A phenylalanine on one of the target's helices offers a broad, oily ring to any partner, with lysines and a short polar loop close by. The target is a tRNA(Ile)-lysidine/2-thiocytidine synthase N-terminal domain-containing protein, and the binder is a three-helix miniprotein of 76 residues. Every structure and effect described here is a model's prediction, unverified by experiment.

Target sequence: MEEKVFETKKEMVEYSIRSTYRKKIWSKFTKAIKDFDLIQDGDKIAVGVSGGKDSLLLSKLFQELKRDKSKNFEVAFISMNPGFGSMDLEQFKINLEELGIPCEIFDANVWEVAFESSPDSPCFLCAKMRRGVLYSKVEELGYNKLALGHHFDDLVETTLINMFYAGTTKTMIPKVKSTSGRLELIRPLIYIKENDIINFTKKNEIMAMACGCPIESGKVDSKRKEIKNLLSTLEKTNPQIKQSIFNSMKNINLDYVLGYVSEAKKGE

Starting binder: SERERRENLELMDEFTEELMDKDEEMELINYKDLKRFMMRDLRQFLDENAENAGGDARRQHRQLARDFERLLDRVM

That ring is the target's Phe124. Each mutant is compared with the reference, the best design up to that point.

Problem: The binder's Asp23, in its first helix, lies against the target's Phe124 and forms a salt bridge with Lys128. Its loop residue Asn30 touches Ser136 and hydrogen-bonds to Glu139. What would you expect from methionine in place of Asp23 and tyrosine in place of Asn30?

Solution: Expect much weaker binding. Met23 rests on Phe124 and Lys128, trading the salt bridge for a backbone hydrogen bond. Tyr30 reaches the target's Tyr135 and hydrogen-bonds to Glu139, Ser178 and Ser180, but the binder's Leu28 loses its backbone bond to Thr179. The bulky ring may displace the loop, though the two swaps cannot be separated.

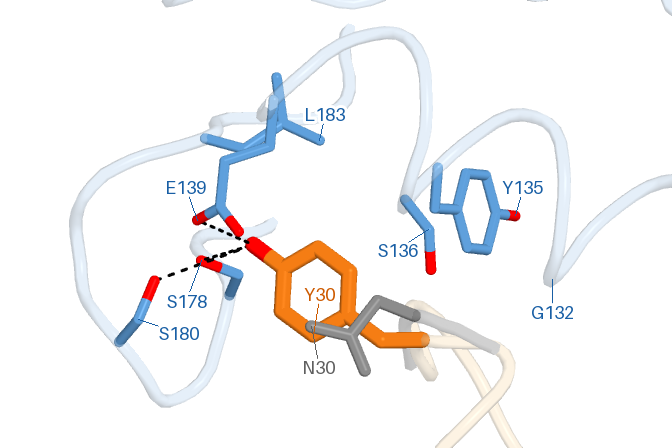
Tyrosine in place of Asn30 near the target's Tyr135, Glu139, Ser178 and Ser180, with the old side chain gray, the new one orange and target residues blue. Throughout, dashed lines are the polar contacts of just the one model drawn; the text goes by what most predictions agree on, which may be fewer bonds.

Problem: In the first helix, Glu24 pairs with the target's Lys170, while Glu25 pairs with Arg187 and touches Met172. Is arginine in place of Glu24, with asparagine in place of Glu25, an upgrade or a downgrade?

Solution: Neither; the model predicts a sideways move. Arg24 finds no lasting partner, and Asn25 only grazes Lys128 and Lys170. The binder's Asp23 leaves Phe124 and Lys128 to pair with Lys170, so a neighboring acid may be covering for the loss.

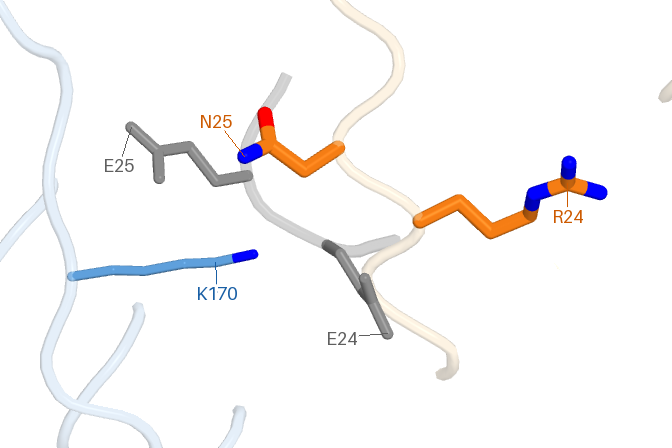
Arginine in place of Glu24 and asparagine in place of Glu25 with the target's Lys170, the old binder overlaid on the new pose.

Problem: Val75, at the end of the third helix, sits on the target's Val113 and makes a backbone hydrogen bond with Asn109. With glutamate in place of Val75, does the binder become less sticky?

Solution: Yes, it is predicted to be less sticky. Glu75 bonds to the backbone of Asn109 and touches Val110, but Val113 is abandoned, and the binder's Met76 comes off Val133 and Ser136. A charge probably suits this greasy patch poorly.

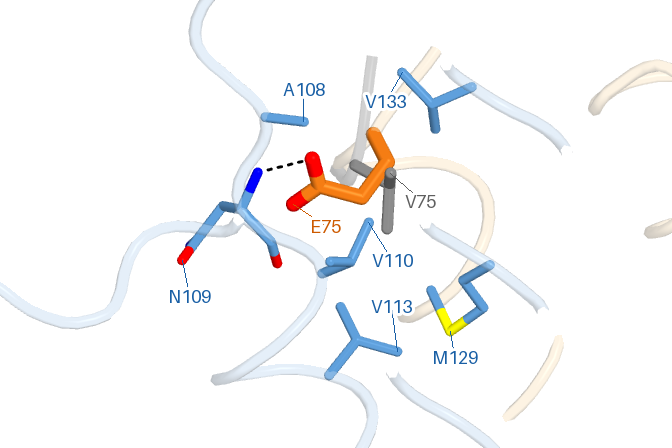
Glutamate in place of Val75, with the target's Asn109, Val110, Val113 and Val133.

Problem: Asp13, in the first helix, hydrogen-bonds to the target's Ser118 but lies near the like-charged Asp120. Would glycine in place of Asp13 disrupt binding?

Solution: No, predicted binding looks undisturbed. Gly13 hardly reaches Ser118. Losing a hydrogen bond and relieving a repulsion may roughly cancel.

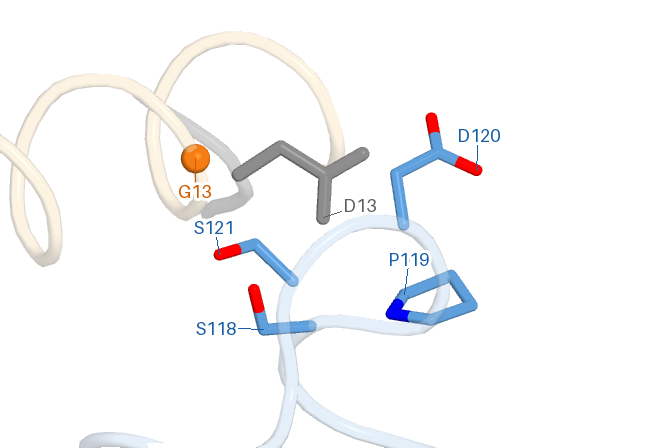
Glycine in place of Asp13 beside the target's loop from Ser118 to Ser121.

Problem: Tyr31, in the second helix, covers the target's Met129, Gly132 and Val133, with backbone hydrogen bonds to Gly132 and Ser136. Is phenylalanine in place of Tyr31 likely to strengthen binding?

Solution: No, the predicted effect is neutral. Phe31 keeps all these contacts, suggesting that the hydroxyl adds little.

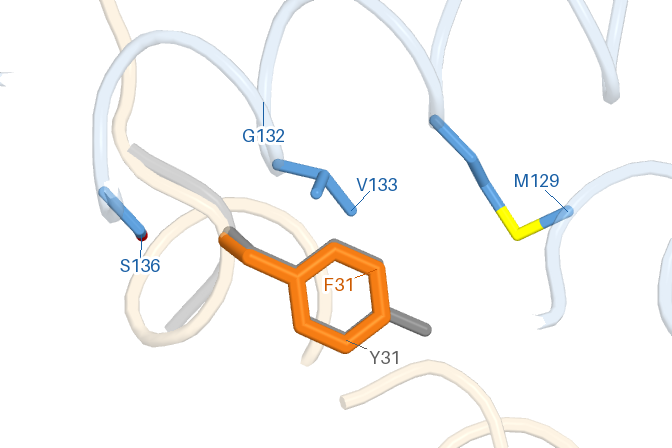
Phenylalanine in place of Tyr31, with the target's Met129, Gly132, Val133 and Ser136.

Problem: The reference still has its tyrosine ring over Met129, Gly132 and Val133. If a mutant with glutamate in place of Tyr31 were built, would it beat the reference?

Solution: Probably not; it is computed to fall far short. Glu31 keeps the backbone bonds and touches Ser136, but the ring's packing is gone. The binder's Asn30 also loses Glu139, and Val75 loses its bond to Asn109. Since phenylalanine is tolerated, the likely need is a nonpolar ring lying over the small Gly132 and its oily neighbors.

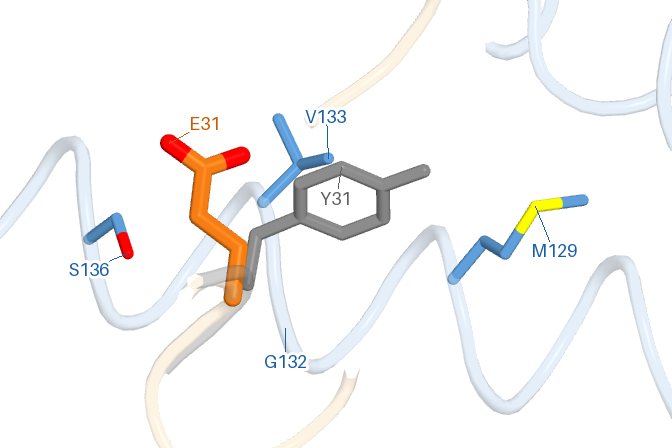
Glutamate in place of Tyr31, with the target's Met129, Gly132, Val133 and Ser136.

Problem: Met12, in the first helix, only brushes the target's Ser117 and Ser118. What would you expect from threonine in place of Met12?

Solution: Expect weaker binding, likely. Thr12 gains a hydrogen bond to the backbone of Ser117, yet the binder's Asp23 loses its salt bridge to Lys128 and Phe68 leaves Leu125. Local contacts do not explain the drop. Methionine may support the binder's own fold, and branched threonine is a poorer helix former.

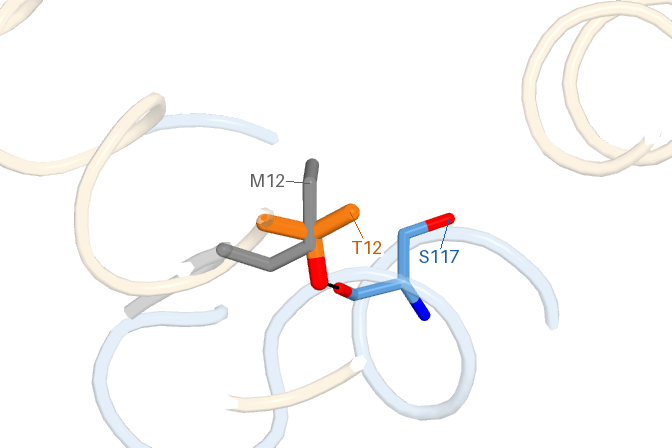
Threonine in place of Met12 beside the target's Ser117.

Problem: Asp23 touches the target's Phe124 and pairs with Lys128. Is tryptophan in place of Asp23 an upgrade or a downgrade?

Solution: Neither, by prediction. Trp23 stays against Phe124 and has a backbone hydrogen bond with Lys128. The salt bridge thus seems dispensable, which hints, without proof, that Tyr30 is the costlier swap in the first mutant.

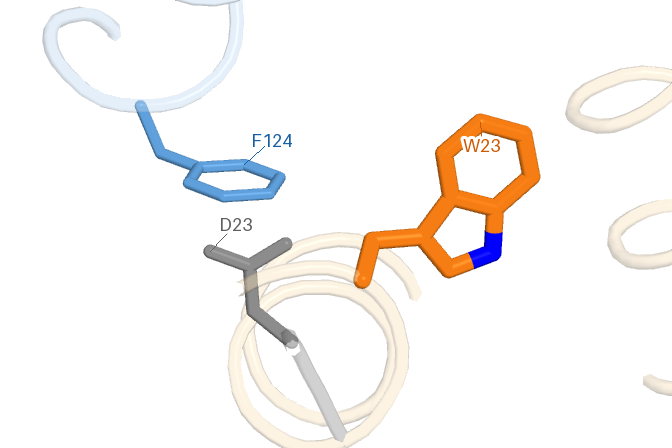
Tryptophan in place of Asp23 with the target's Phe124, the old binder overlaid on the new pose.

Problem: Leu28, in the loop after the first helix, nestles among the target's Tyr135, Ser178, Leu183 and Leu185 and makes a backbone bond with Thr179. With glycine in place of Leu28, does the binder become less sticky?

Solution: No, it is predicted to become stickier, and this mutant is the new reference. Gly28 only skims that pocket, while the binder's Leu34 gains contact with Met129. The contacts offer little explanation for the gain. Glycine can adopt backbone angles that are costly for leucine, so it may relieve strain in the loop.

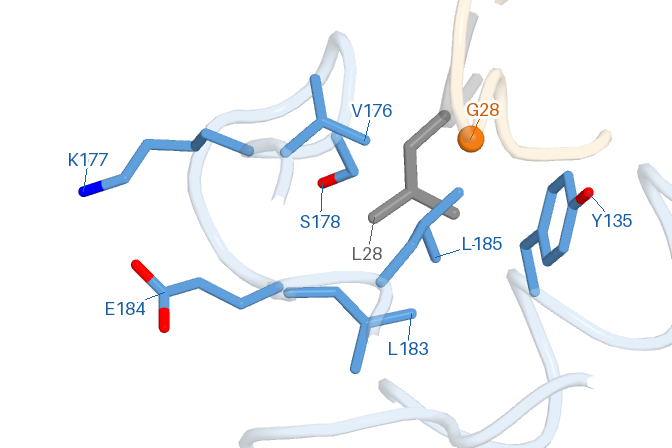
Glycine in place of Leu28, with the target's Tyr135, Ser178, Leu183 and Leu185.

Problem: In the Gly28 reference, Glu27 ends the first helix, touching the target's Val176 and pairing with Arg187. Arg74, in the third helix, pairs with Glu116. Would isoleucine in place of Glu27 and valine in place of Arg74 disrupt binding?

Solution: Yes, predicted binding is badly disrupted. Ile27 makes only glancing contact with Arg131, Val176 and Arg187, as does Val74 with Asn109 and Val113. Two salt bridges are lost with little packing in return, a plausible cause, though each swap's share is unknown.

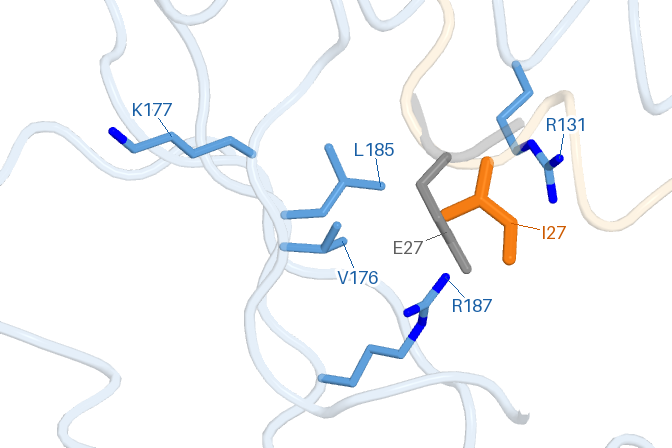
Isoleucine in place of Glu27, with the target's Arg131, Val176 and Arg187.

Problem: In the first helix, Met12 grazes the target's Ser117 and Asp21 grazes Lys223. Is glutamate in place of both Met12 and Asp21 likely to strengthen binding?

Solution: No, the model has it much weaker. Glu12 sits loosely by Glu116 and Ser117, Glu21 has no stable partner, and the binder's Asp13 loses its bond to Ser118. Repulsion from Glu116 may contribute. Both mutants lacking Met12 fare poorly, which fits a structural role for methionine, although Glu21 could share the blame here.

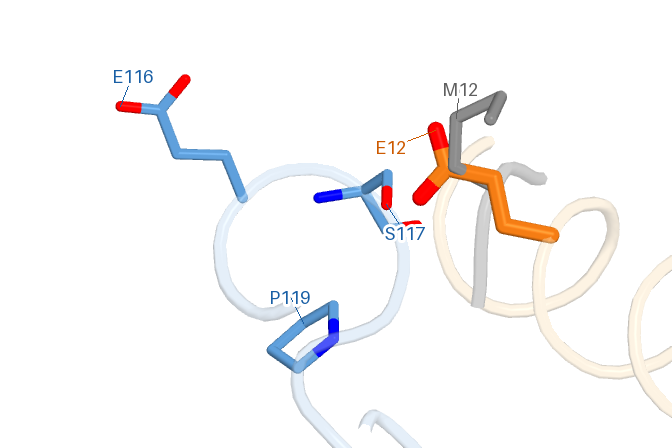
Glutamate in place of Met12, with the target's Glu116, Ser117 and Pro119.

Problem: Asp13 bonds to the target's Ser118 near Asp120, and the binder's loop residue Ile29 leans on Thr179. Would glutamate in place of Asp13, with methionine in place of Ile29, beat the reference?

Solution: Most likely, yes; predicted binding improves, and both swaps join Gly28 in the reference. Glu13 hydrogen-bonds to Ser118, Ser121 and the backbone of Asp120 and Ser121, despite the nearby negative charge. Met29 touches the target only lightly, while Gly28 gains a backbone bond to Thr179 and the binder's Met26 meets Phe124. Glutamate's longer reach may help, as may a better-seated loop, but neither swap is tested alone.

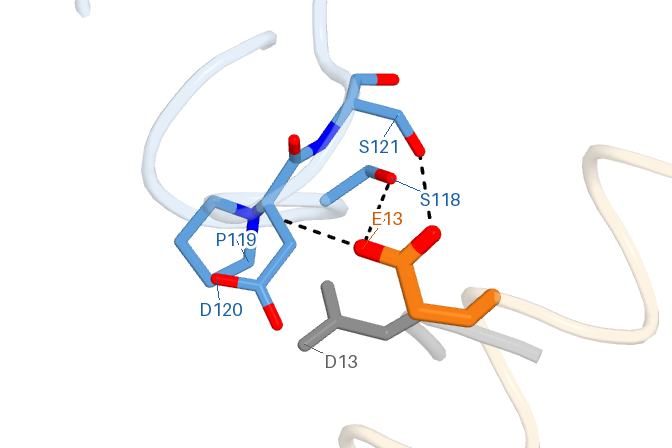
Glutamate in place of Asp13, with the target's Ser118, Pro119, Asp120 and Ser121.

Problem: Glu14, in the first helix, has no lasting target contact, and Met29 skims the target's Gly132, Tyr135 and Thr179. What would you expect from glutamine in place of Glu14 and aspartate in place of Met29?

Solution: Expect weaker binding, probably. Gln14 remains unengaged. Asp29 hydrogen-bonds to Thr179, but the binder's Thr16 and Met26 both leave Phe124. The pair may shift the first helix, at a cost the new bond does not repay.

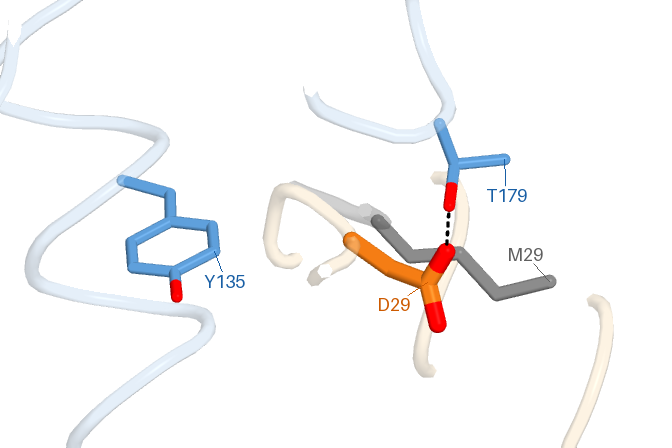
Aspartate in place of Met29, with the target's Tyr135 and Thr179.

Problem: In the current reference, Tyr31 still covers the target's Met129, Gly132 and Val133. Is phenylalanine in place of Tyr31 an upgrade or a downgrade here?

Solution: Neither; it is another computed sideways move. Phe31 packs less against Gly132 but keeps Met129, Val133 and both backbone bonds. Either ring appears to serve.

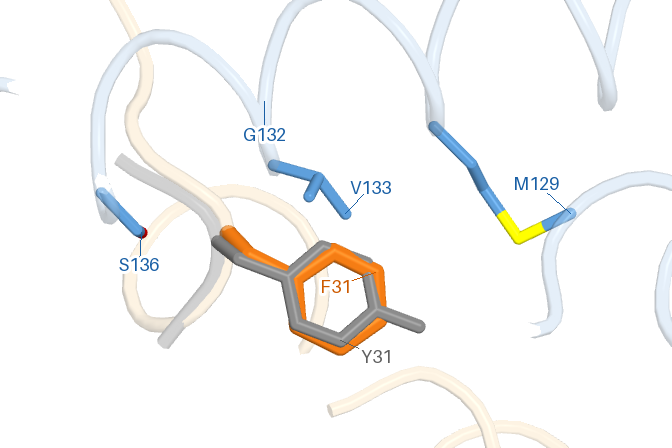
Phenylalanine in place of Tyr31, with the target's Met129, Gly132, Val133 and Ser136.

Problem: Tyr31 lies on that same patch, and Met38, further along the second helix, just reaches the target's Leu125. With phenylalanine in place of both Tyr31 and Met38, does the binder become less sticky?

Solution: No, it is modelled as equally sticky. Phe31 behaves as before, and Phe38 settles onto Leu125. The extra nonpolar contact apparently buys little.

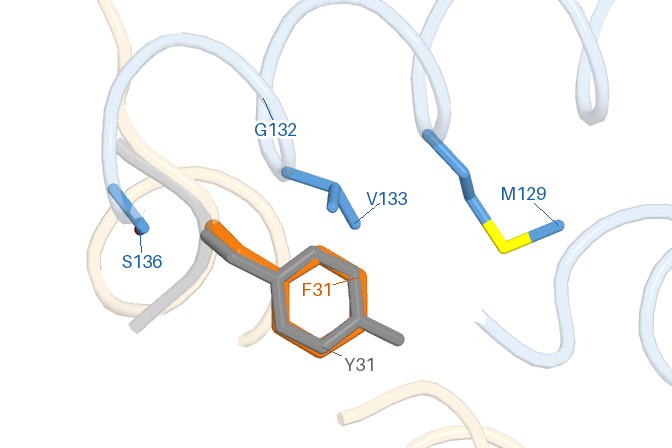
Phenylalanine in place of Tyr31 in the double mutant, with the target's Met129, Gly132, Val133 and Ser136.

Problem: Glu24 lies against the target's Lys170 and forms a salt bridge with it. Would serine in place of Glu24 disrupt binding?

Solution: No, it looks undisturbed in the model. Ser24 hydrogen-bonds to Lys170 instead. Since the mutant carrying Arg24 also holds level, this charge pair seems optional.

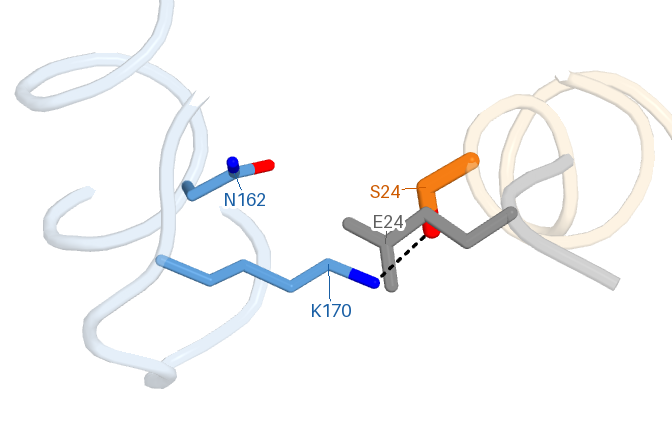
Serine in place of Glu24, with the target's Asn162 and Lys170.

The best design overall carries glutamate in place of Asp13, glycine in place of Leu28 and methionine in place of Ile29. It is predicted to bind better than the starting binder, and its interface is modelled with confidence.

Final binder: SERERRENLELMEEFTEELMDKDEEMEGMNYKDLKRFMMRDLRQFLDENAENAGGDARRQHRQLARDFERLLDRVM

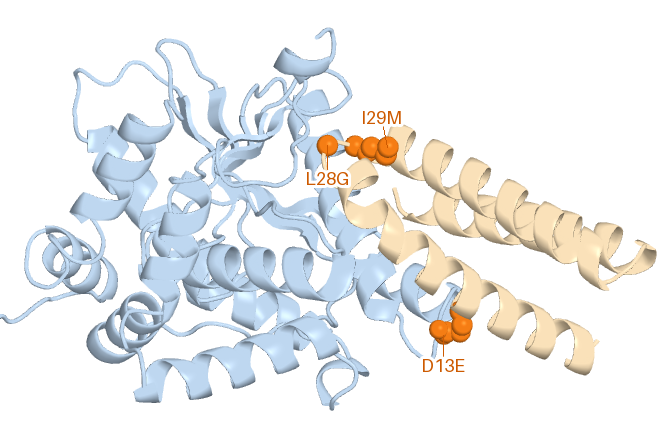
The whole final complex, with the target pale blue, the binder pale orange and the side chains that differ from the start as orange spheres.

For this target, the predictions favor an aromatic ring at binder position 31, over the target's Met129, Gly132 and Val133, and a nonpolar residue at 75 against Val113. Glutamate is disfavored at both. The target's Phe124 is covered by the binder's Thr16, Leu19, Met20, Asp23 and Met26. The predictions also favor glycine at 28, in the loop beside the target's Thr179, and keeping Met12 despite its scant contact.

Evidence from paired swaps is less certain, but it favors Glu13 with Met29, keeping Asn30 by the target's Glu139, and retaining the salt bridges from Glu27 to Arg187 and from Arg74 to Glu116. Positions 23, 24 and 38 tolerate some change. Avoid adding bulk or hydrogen bonds merely to make more contacts, since several mutants gain them locally while predicted binding falls.